# Substitutions in a nanobody directed at Prp

The target is the ribosomal processing cysteine protease Prp from Eubacteriales.

Target sequence: MTKITYTEGGVIFSGHADNPIVCHAISAISQMVANYVADNNWGSVLLADGYLEIRDVNEKYCGNDLFKAMSKALEDIEEEYPGNVKIEYR

Starting nanobody, numbered sequentially along the chain: QVQLQESGGGLVQAGGSLRLSCTASGRTSRLALTGWFRQAPGKEREFVATVIRDDDRTDYADSVKGRFTISRDNAKNTVYLQMNSLKPEDTAVYYCAANHYPYTKLPEDFDYWGQGTQVTVSS

Every structure and binding outcome here comes from prediction, with nothing measured in the laboratory.

## Arg53Phe and Tyr103Phe

The binder's Arg53, in CDR2, forms a salt bridge with target Glu75. Its Tyr103, in CDR3, lies against target Tyr6, Thr7, Glu8 and Tyr89 and hydrogen-bonds to the Arg90 backbone. With phenylalanine at both positions, predicted affinity falls sharply. No reliable pose emerges, so the lost charge and lost hydroxyl both remain suspects.

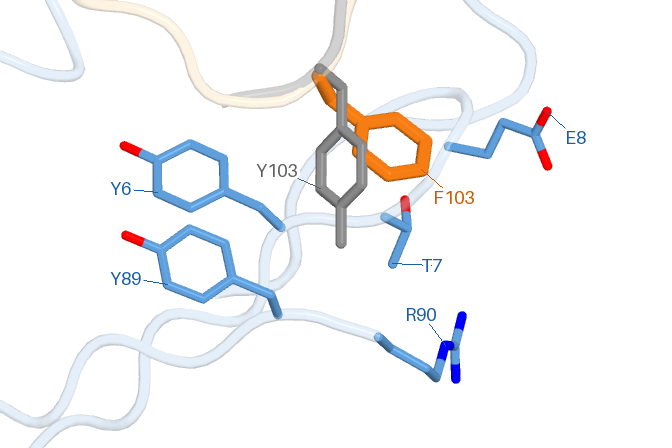
Tyr103Phe near target Tyr6, Glu8 and Arg90, with the old side chain gray, the new one orange and target residues blue. These views use one predicted model apiece and draw its polar contacts as dashes; the text counts only contacts that most of the models share.

## His100Phe and Tyr101Arg

In CDR3, His100 touches target Lys68 and Lys72, and its backbone hydrogen-bonds to Ser71. The binder's Tyr101 nestles among target Tyr6, Cys62, Gly63, Phe67 and Lys68. This mutant is a much poorer predicted binder and cannot be placed confidently. Arginine may suit that largely nonpolar pocket badly, though either substitution could be responsible.

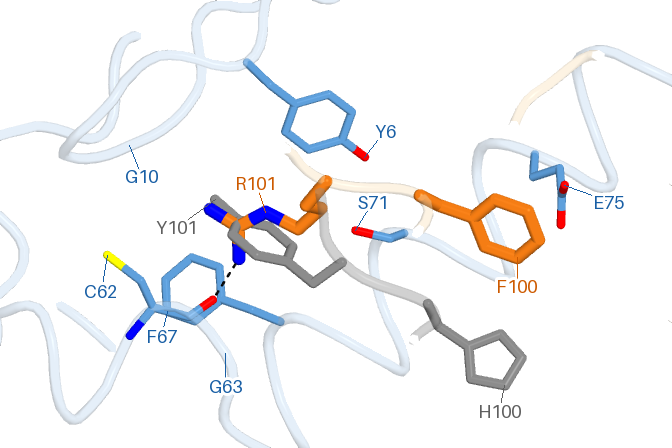
Tyr101Arg and His100Phe near target Tyr6, Phe67 and Ser71.

## Tyr101Phe and Asp111Lys

The binder's Tyr101 loses its pocket-bound hydroxyl, while Asp111, a CDR3 residue salt-bridged to target Lys68, reverses charge. The pair is expected to reduce affinity greatly, and the pose is uncertain. Replacing an ion pair with neighboring positive charges is the likelier cause.

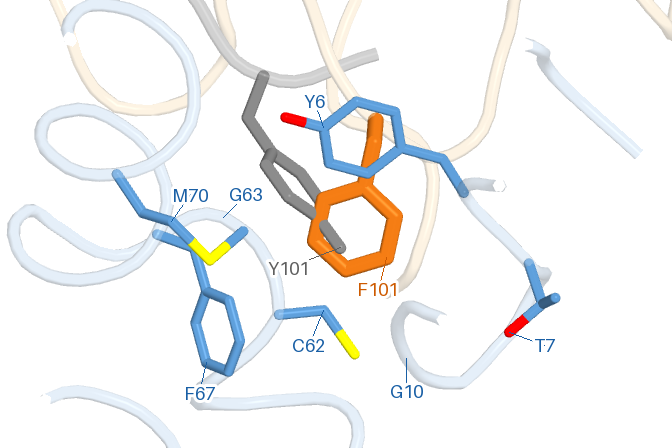
Tyr101Phe near target Tyr6, Cys62 and Phe67.

## Tyr101Leu and Leu106Phe

Leucine replaces the binder's pocket tyrosine, and phenylalanine replaces CDR3 Leu106, which grazes target Glu59 and Lys60. Predicted affinity is essentially unchanged, so the starting design stays. Leu101 keeps most pocket contacts, trading target Cys62 for Ser71, and Phe106 rests on Glu59. Contacts elsewhere come and go, but the pocket apparently accepts a nonaromatic hydrophobe.

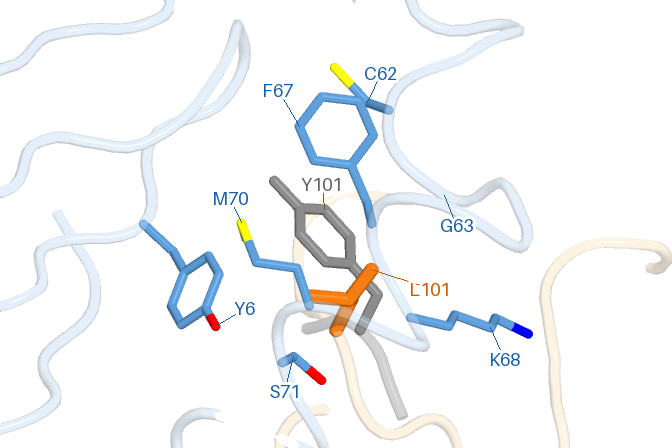
Tyr101Leu near target Tyr6, Phe67 and Ser71.

## Asp55Val and Tyr103Thr

The binder's Asp55, in CDR2, leans on target Tyr89, while its Tyr103 spans target Tyr6 through Glu8. By the model, this mutant is less likely to bind, and its position is unresolved. Threonine may be too short to cover the same surface, although valine could also contribute.

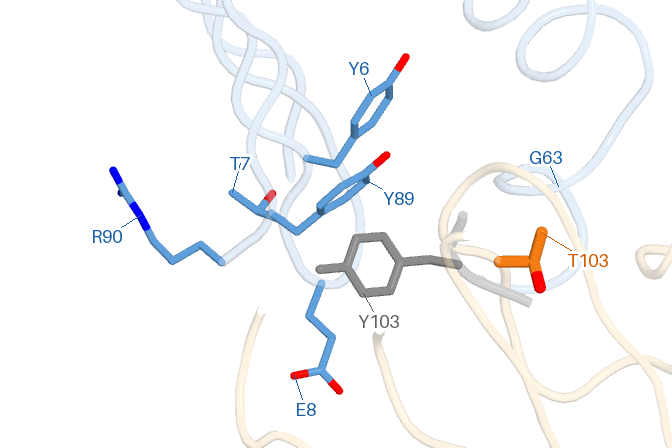
Tyr103Thr near target Tyr6, Thr7 and Glu8.

## Ile52Phe and Arg53Lys

These CDR2 substitutions alter Ile52, which contacts target Tyr89, and Arg53, the partner of target Glu75. Predicted affinity falls, and no dependable pose is found. Since lysine preserves the charge, crowding by the larger phenylalanine is a plausible explanation.

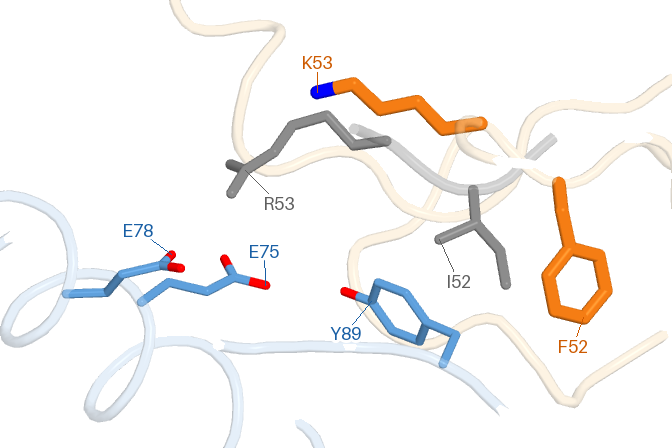
Ile52Phe and Arg53Lys near target Glu75 and Tyr89.

## Ser29Asn and Tyr101Leu

Ser29, in CDR1, only brushes target Glu75 and Glu79, whereas the binder's Tyr101 occupies the pocket. The mutant is about as likely to bind, by the model, and is not adopted. Asn29 makes no lasting contact, though the binder's Arg30 gains salt bridges to both glutamates. Leu101 again meets target Tyr6 and Phe67, supporting a tolerance for leucine.

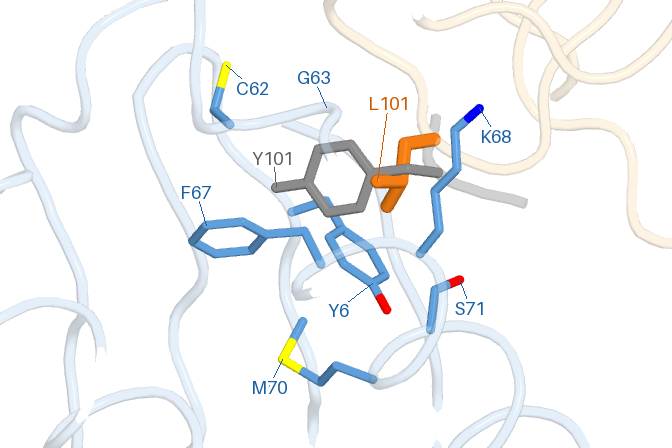
Tyr101Leu near target Tyr6, Gly63 and Phe67.

## Arg57Ile and Asn99Val

In CDR2, Arg57 lies along target Arg90 and hydrogen-bonds to its backbone. In CDR3, Asn99 scarcely reaches target Gly63 and Lys68. Predicted affinity rises greatly, making this the best design so far, and both substitutions are carried forward.

Ile57 now contacts target Tyr89, Val99 contacts target Lys68, and the binder's Arg30 gains a salt bridge to target Glu79. Branched hydrophobes suit a tyrosine ring and the hydrocarbon stem of lysine. Removing an arginine from beside another may also help, but the two substitutions' contributions cannot be separated.

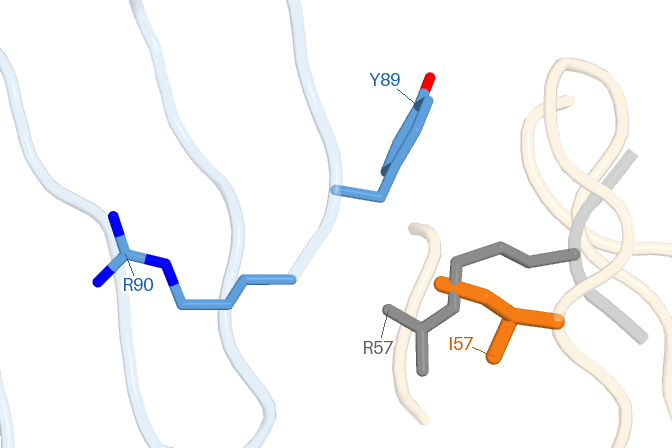
Arg57Ile near target Tyr89 and Arg90.

## Tyr103Phe and Leu106Arg

The binder's Tyr103 now covers target Tyr6, Thr7 and Glu8, still bonding to the Arg90 backbone, and its Leu106 touches target Lys60. Predicted affinity holds level, and neither substitution is kept. Phe103 retains the packing without the hydrogen bond. Arg106 bonds to the target's Lys60 backbone, while the binder's Arg30 loses target Glu79. Gains and losses may cancel.

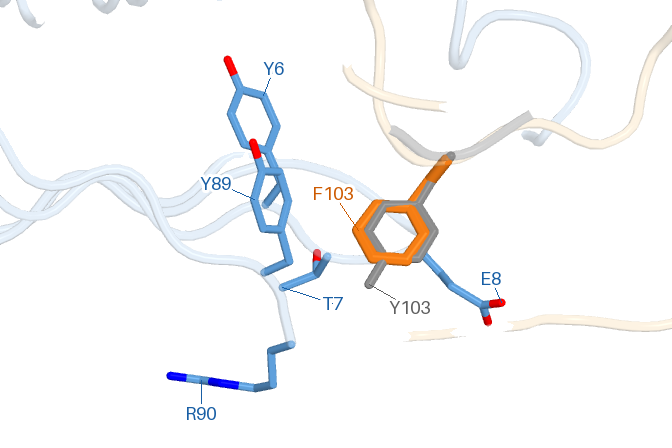
Tyr103Phe near target Tyr6, Glu8 and Arg90.

## Tyr101Leu and Pro102Trp

Beside the binder's pocket residue Tyr101, Pro102 sits against target Tyr6 and Tyr89. Replacing both is expected to reduce affinity severely, and no credible pose results. Leucine was tolerated earlier, which points to tryptophan: it adds considerable bulk and removes proline's restraint on the loop.

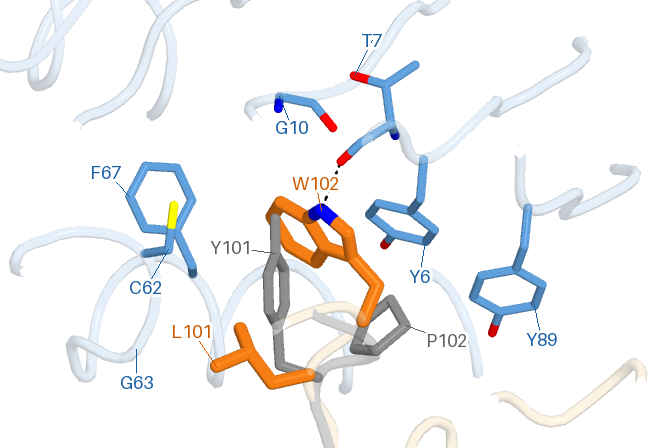
Tyr101Leu and Pro102Trp near target Tyr6, Phe67 and Tyr89.

## Tyr103Phe and Thr104Ser

The binder's Tyr103 loses the hydroxyl near target Arg90, and CDR3 Thr104, in marginal contact with target Gly63, loses a methyl group. The mutant is a comparable predicted binder and is set aside. Phe103 still covers target Tyr6 through Glu8, and Ser104 remains peripheral. The ring therefore seems more important than its hydrogen bond, shifting suspicion in the first mutant toward Arg53Phe.

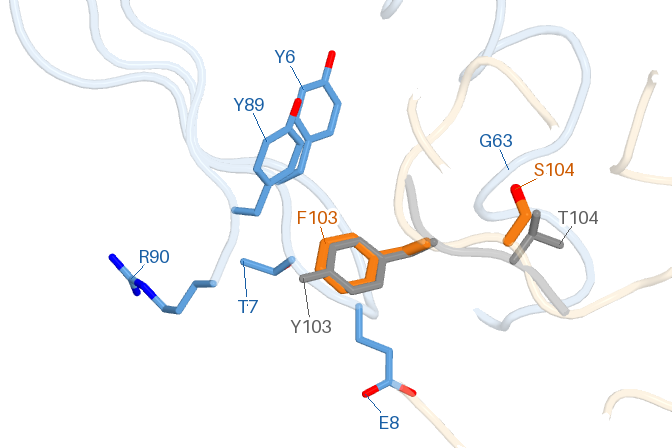
Tyr103Phe and Thr104Ser near target Tyr6, Glu8 and Gly63.

## Ser29Phe and Leu106Phe

The binder's Ser29 skims target Glu75, and its Leu106 rests on target Lys60. Two phenylalanines give a poorer predicted binder. Phe29 finds no steady partner, and Phe106 shifts to target Glu59. The binder's Arg30 and Arg53 lose salt bridges to target Glu79 and Glu75, respectively. These losses may outweigh a new hydrogen bond from Arg53 to target Tyr89.

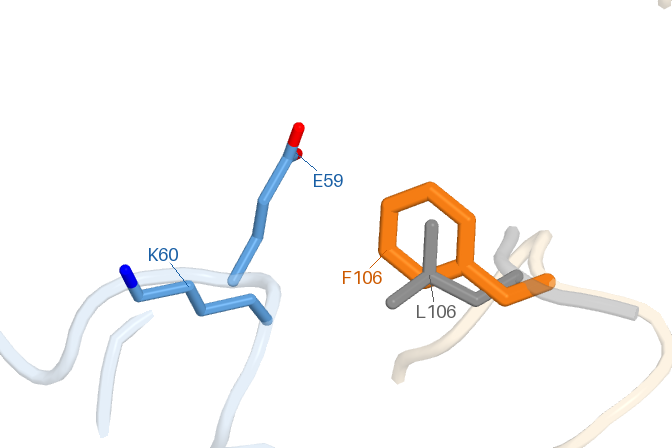
Leu106Phe near target Glu59 and Lys60.

## Pro102Ala and Tyr103Ser

Both of these binder residues contact target Tyr6, with Pro102 also reaching Tyr89 and Tyr103 reaching Thr7 and Glu8. Shrinking them makes binding far less likely, by the model, and leaves the pose undetermined. The mutant probably gives up too much packing surface, and perhaps loop rigidity.

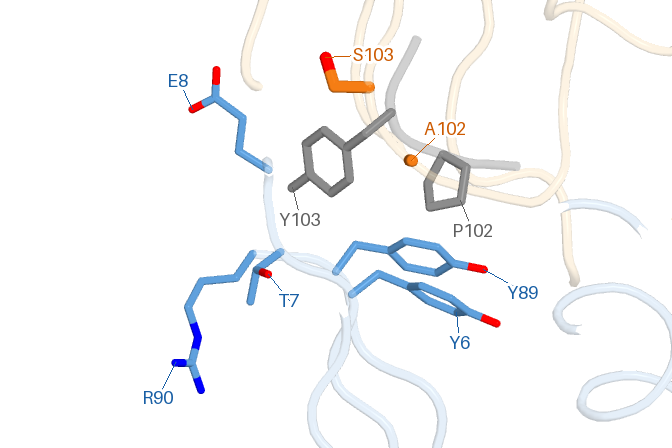
Tyr103Ser and Pro102Ala near target Tyr6, Glu8 and Tyr89.

## Arg53Phe and Asp54Ile

In CDR2, Arg53 pairs with target Glu75, and Asp54 lies at the edge of target Tyr89. Predicted affinity drops steeply. Ile54 does settle against Tyr89, but Phe53 has no stable target contact. Both mutants carrying Phe53 fare badly, suggesting that the positive charge matters.

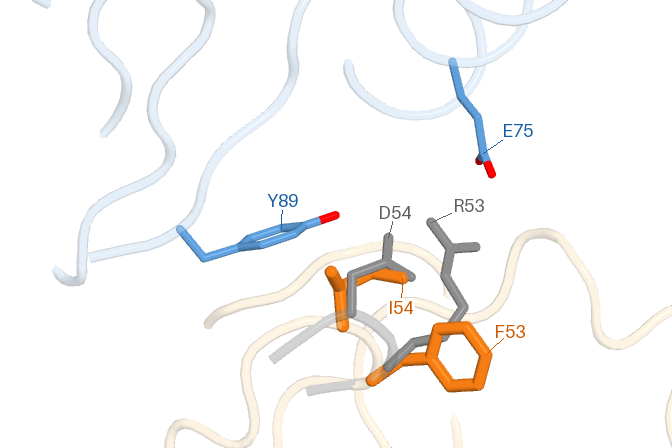
Arg53Phe and Asp54Ile near target Glu75 and Tyr89.

## Tyr101Arg and Tyr103Phe

The binder's Tyr101 contacts target Tyr6, Cys62, Gly63 and Phe67, and its Tyr103 covers the neighboring stretch through Glu8. This mutant is a far poorer predicted binder, with no trustworthy pose. Because Phe103 was tolerated twice, a charge in the pocket is the probable cause.

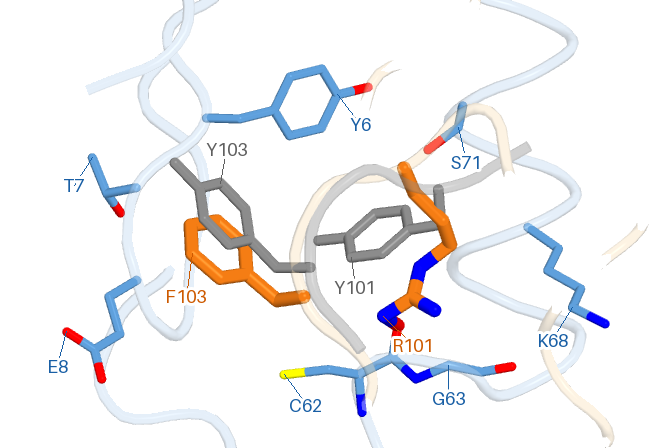
Tyr101Arg and Tyr103Phe near target Tyr6, Glu8 and Cys62.

## Arg30Ser and Ile52Val

Arg30, in CDR1, forms salt bridges with target Asp76 and Glu79, while the binder's Ile52 touches target Tyr89. Shortening both is expected to reduce affinity. Val52 keeps its contact, but Ser30 merely touches target Glu75. The missing ion pairs on this acidic helix offer the simplest explanation.

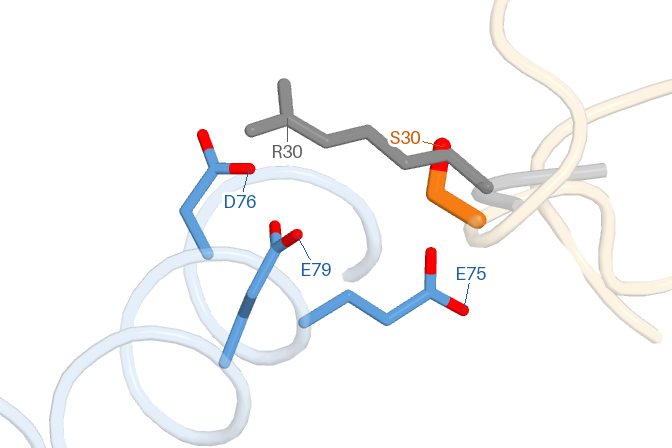
Arg30Ser near target Glu75, Asp76 and Glu79.

## Arg53Lys and Thr104Leu

The binder's Arg53 pairs with target Glu75, and its Thr104 hardly touches target Gly63. Predicted affinity rises, and the mutant becomes the best design so far, with both substitutions retained.

Lys53 preserves the salt bridge, and Leu104 reaches target Cys62 and Gly63. The binder's Tyr101 gives up Cys62, and its Arg30 trades target Glu79 for Lys72. Leucine's added nonpolar surface may explain the gain, although it is not tested alone. The tolerance of lysine also implicates Ile52Phe in the earlier decline.

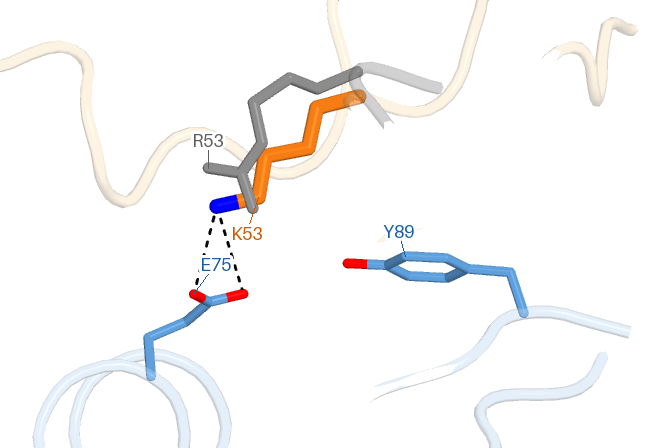
Arg53Lys near target Glu75 and Tyr89.

## Asp56Ser and Leu106Arg

Asp56, in CDR2, has no persistent target contact, and the binder's Leu106 now rests on target Glu59. The pair is expected to enhance affinity, so both substitutions join the best design so far.

Ser56 remains free of steady contacts. Arg106 lies along target Glu59 and Lys60 and hydrogen-bonds to the Lys60 backbone, while the binder's Tyr101 regains target Cys62. Arginine's length and hydrogen-bond donors suit this polar edge. However, it brought no net gain alongside Tyr103Phe, so the surrounding sequence or the removal of Asp56's charge may matter.

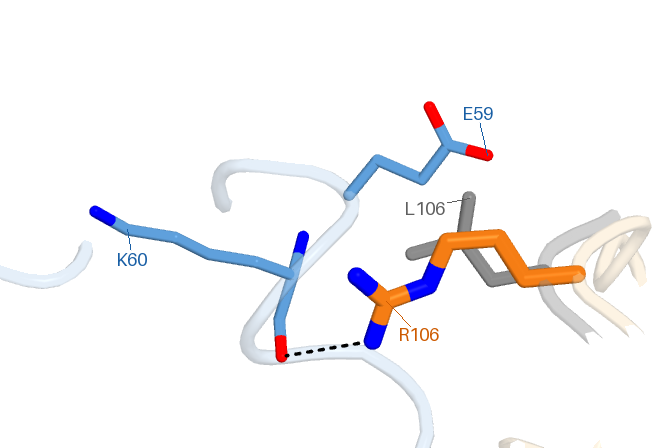
Leu106Arg near target Glu59 and Lys60.

## Arg27Ala and Tyr101Arg

Arg27, in CDR1, has no steady partner, while the binder's Tyr101 contacts target Tyr6, Cys62, Phe67 and Ser71. By the model, the mutant is much less likely to bind. Ala27 also lacks contacts. Arg101 bonds to the target's Cys62 backbone and still touches Phe67, but abandons Tyr6 and Ser71, and the binder's His100 loses its bond to Ser71. As with the other Arg101 mutants, the pocket appears to disfavor this charged side chain.

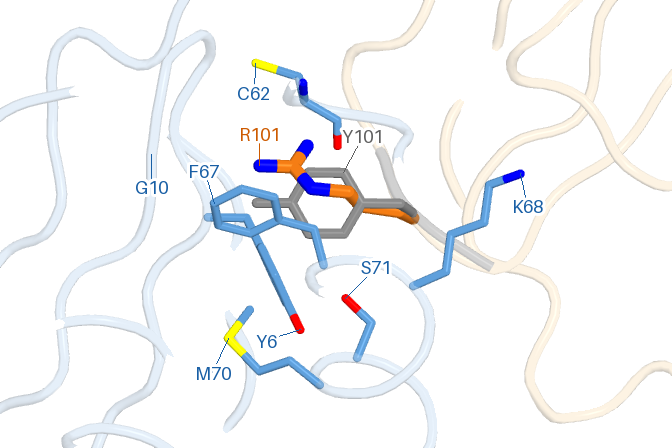
Tyr101Arg near target Tyr6, Cys62, Phe67 and Ser71.

## What the target wants from a binder

The best design overall carries Arg53Lys, Asp56Ser, Arg57Ile, Asn99Val, Thr104Leu and Leu106Arg. It is a far better predicted binder than the starting nanobody, and its interface is modelled with confidence.

Final sequence: QVQLQESGGGLVQAGGSLRLSCTASGRTSRLALTGWFRQAPGKEREFVATVIKDDSITDYADSVKGRFTISRDNAKNTVYLQMNSLKPEDTAVYYCAAVHYPYLKRPEDFDYWGQGTQVTVSS

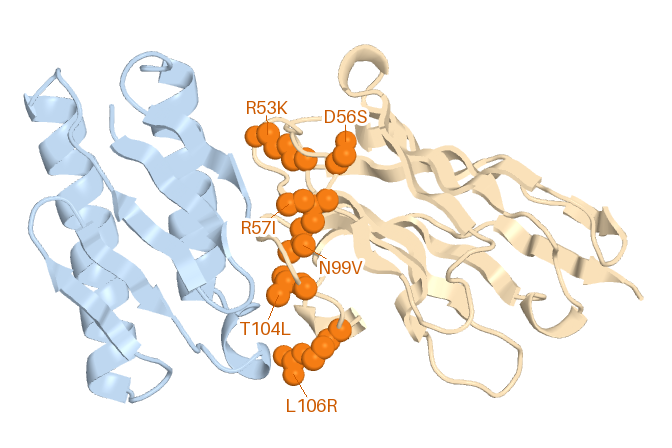
The final complex, with the target pale blue, the binder pale orange and side chains that differ from the start as orange spheres.

The predictions favor a largely nonpolar CDR3 core. Binder position 101 takes tyrosine or leucine against target Tyr6 and Phe67, Pro102 sits against target Tyr6 and Tyr89, and position 103 prefers an aromatic ring, with the hydroxyl optional. Aliphatic side chains at binder positions 52 and 57 meet target Tyr89, while Val99 and Leu104 extend the packing to target Lys68 and Cys62, respectively.

Around this core, the predictions favor complementary charges: binder Arg30 opposite target Asp76, lysine or arginine at 53 opposite target Glu75, and binder Asp111 opposite target Lys68. Arginine at 106 can add a bond to the target's Lys60 backbone.

The models argue against arginine at binder position 101, small side chains at 103, added bulk at 52 or 102, and removing or reversing the charges at 30, 53 and 111. Because every mutant combines two substitutions, each of these preferences remains an inference.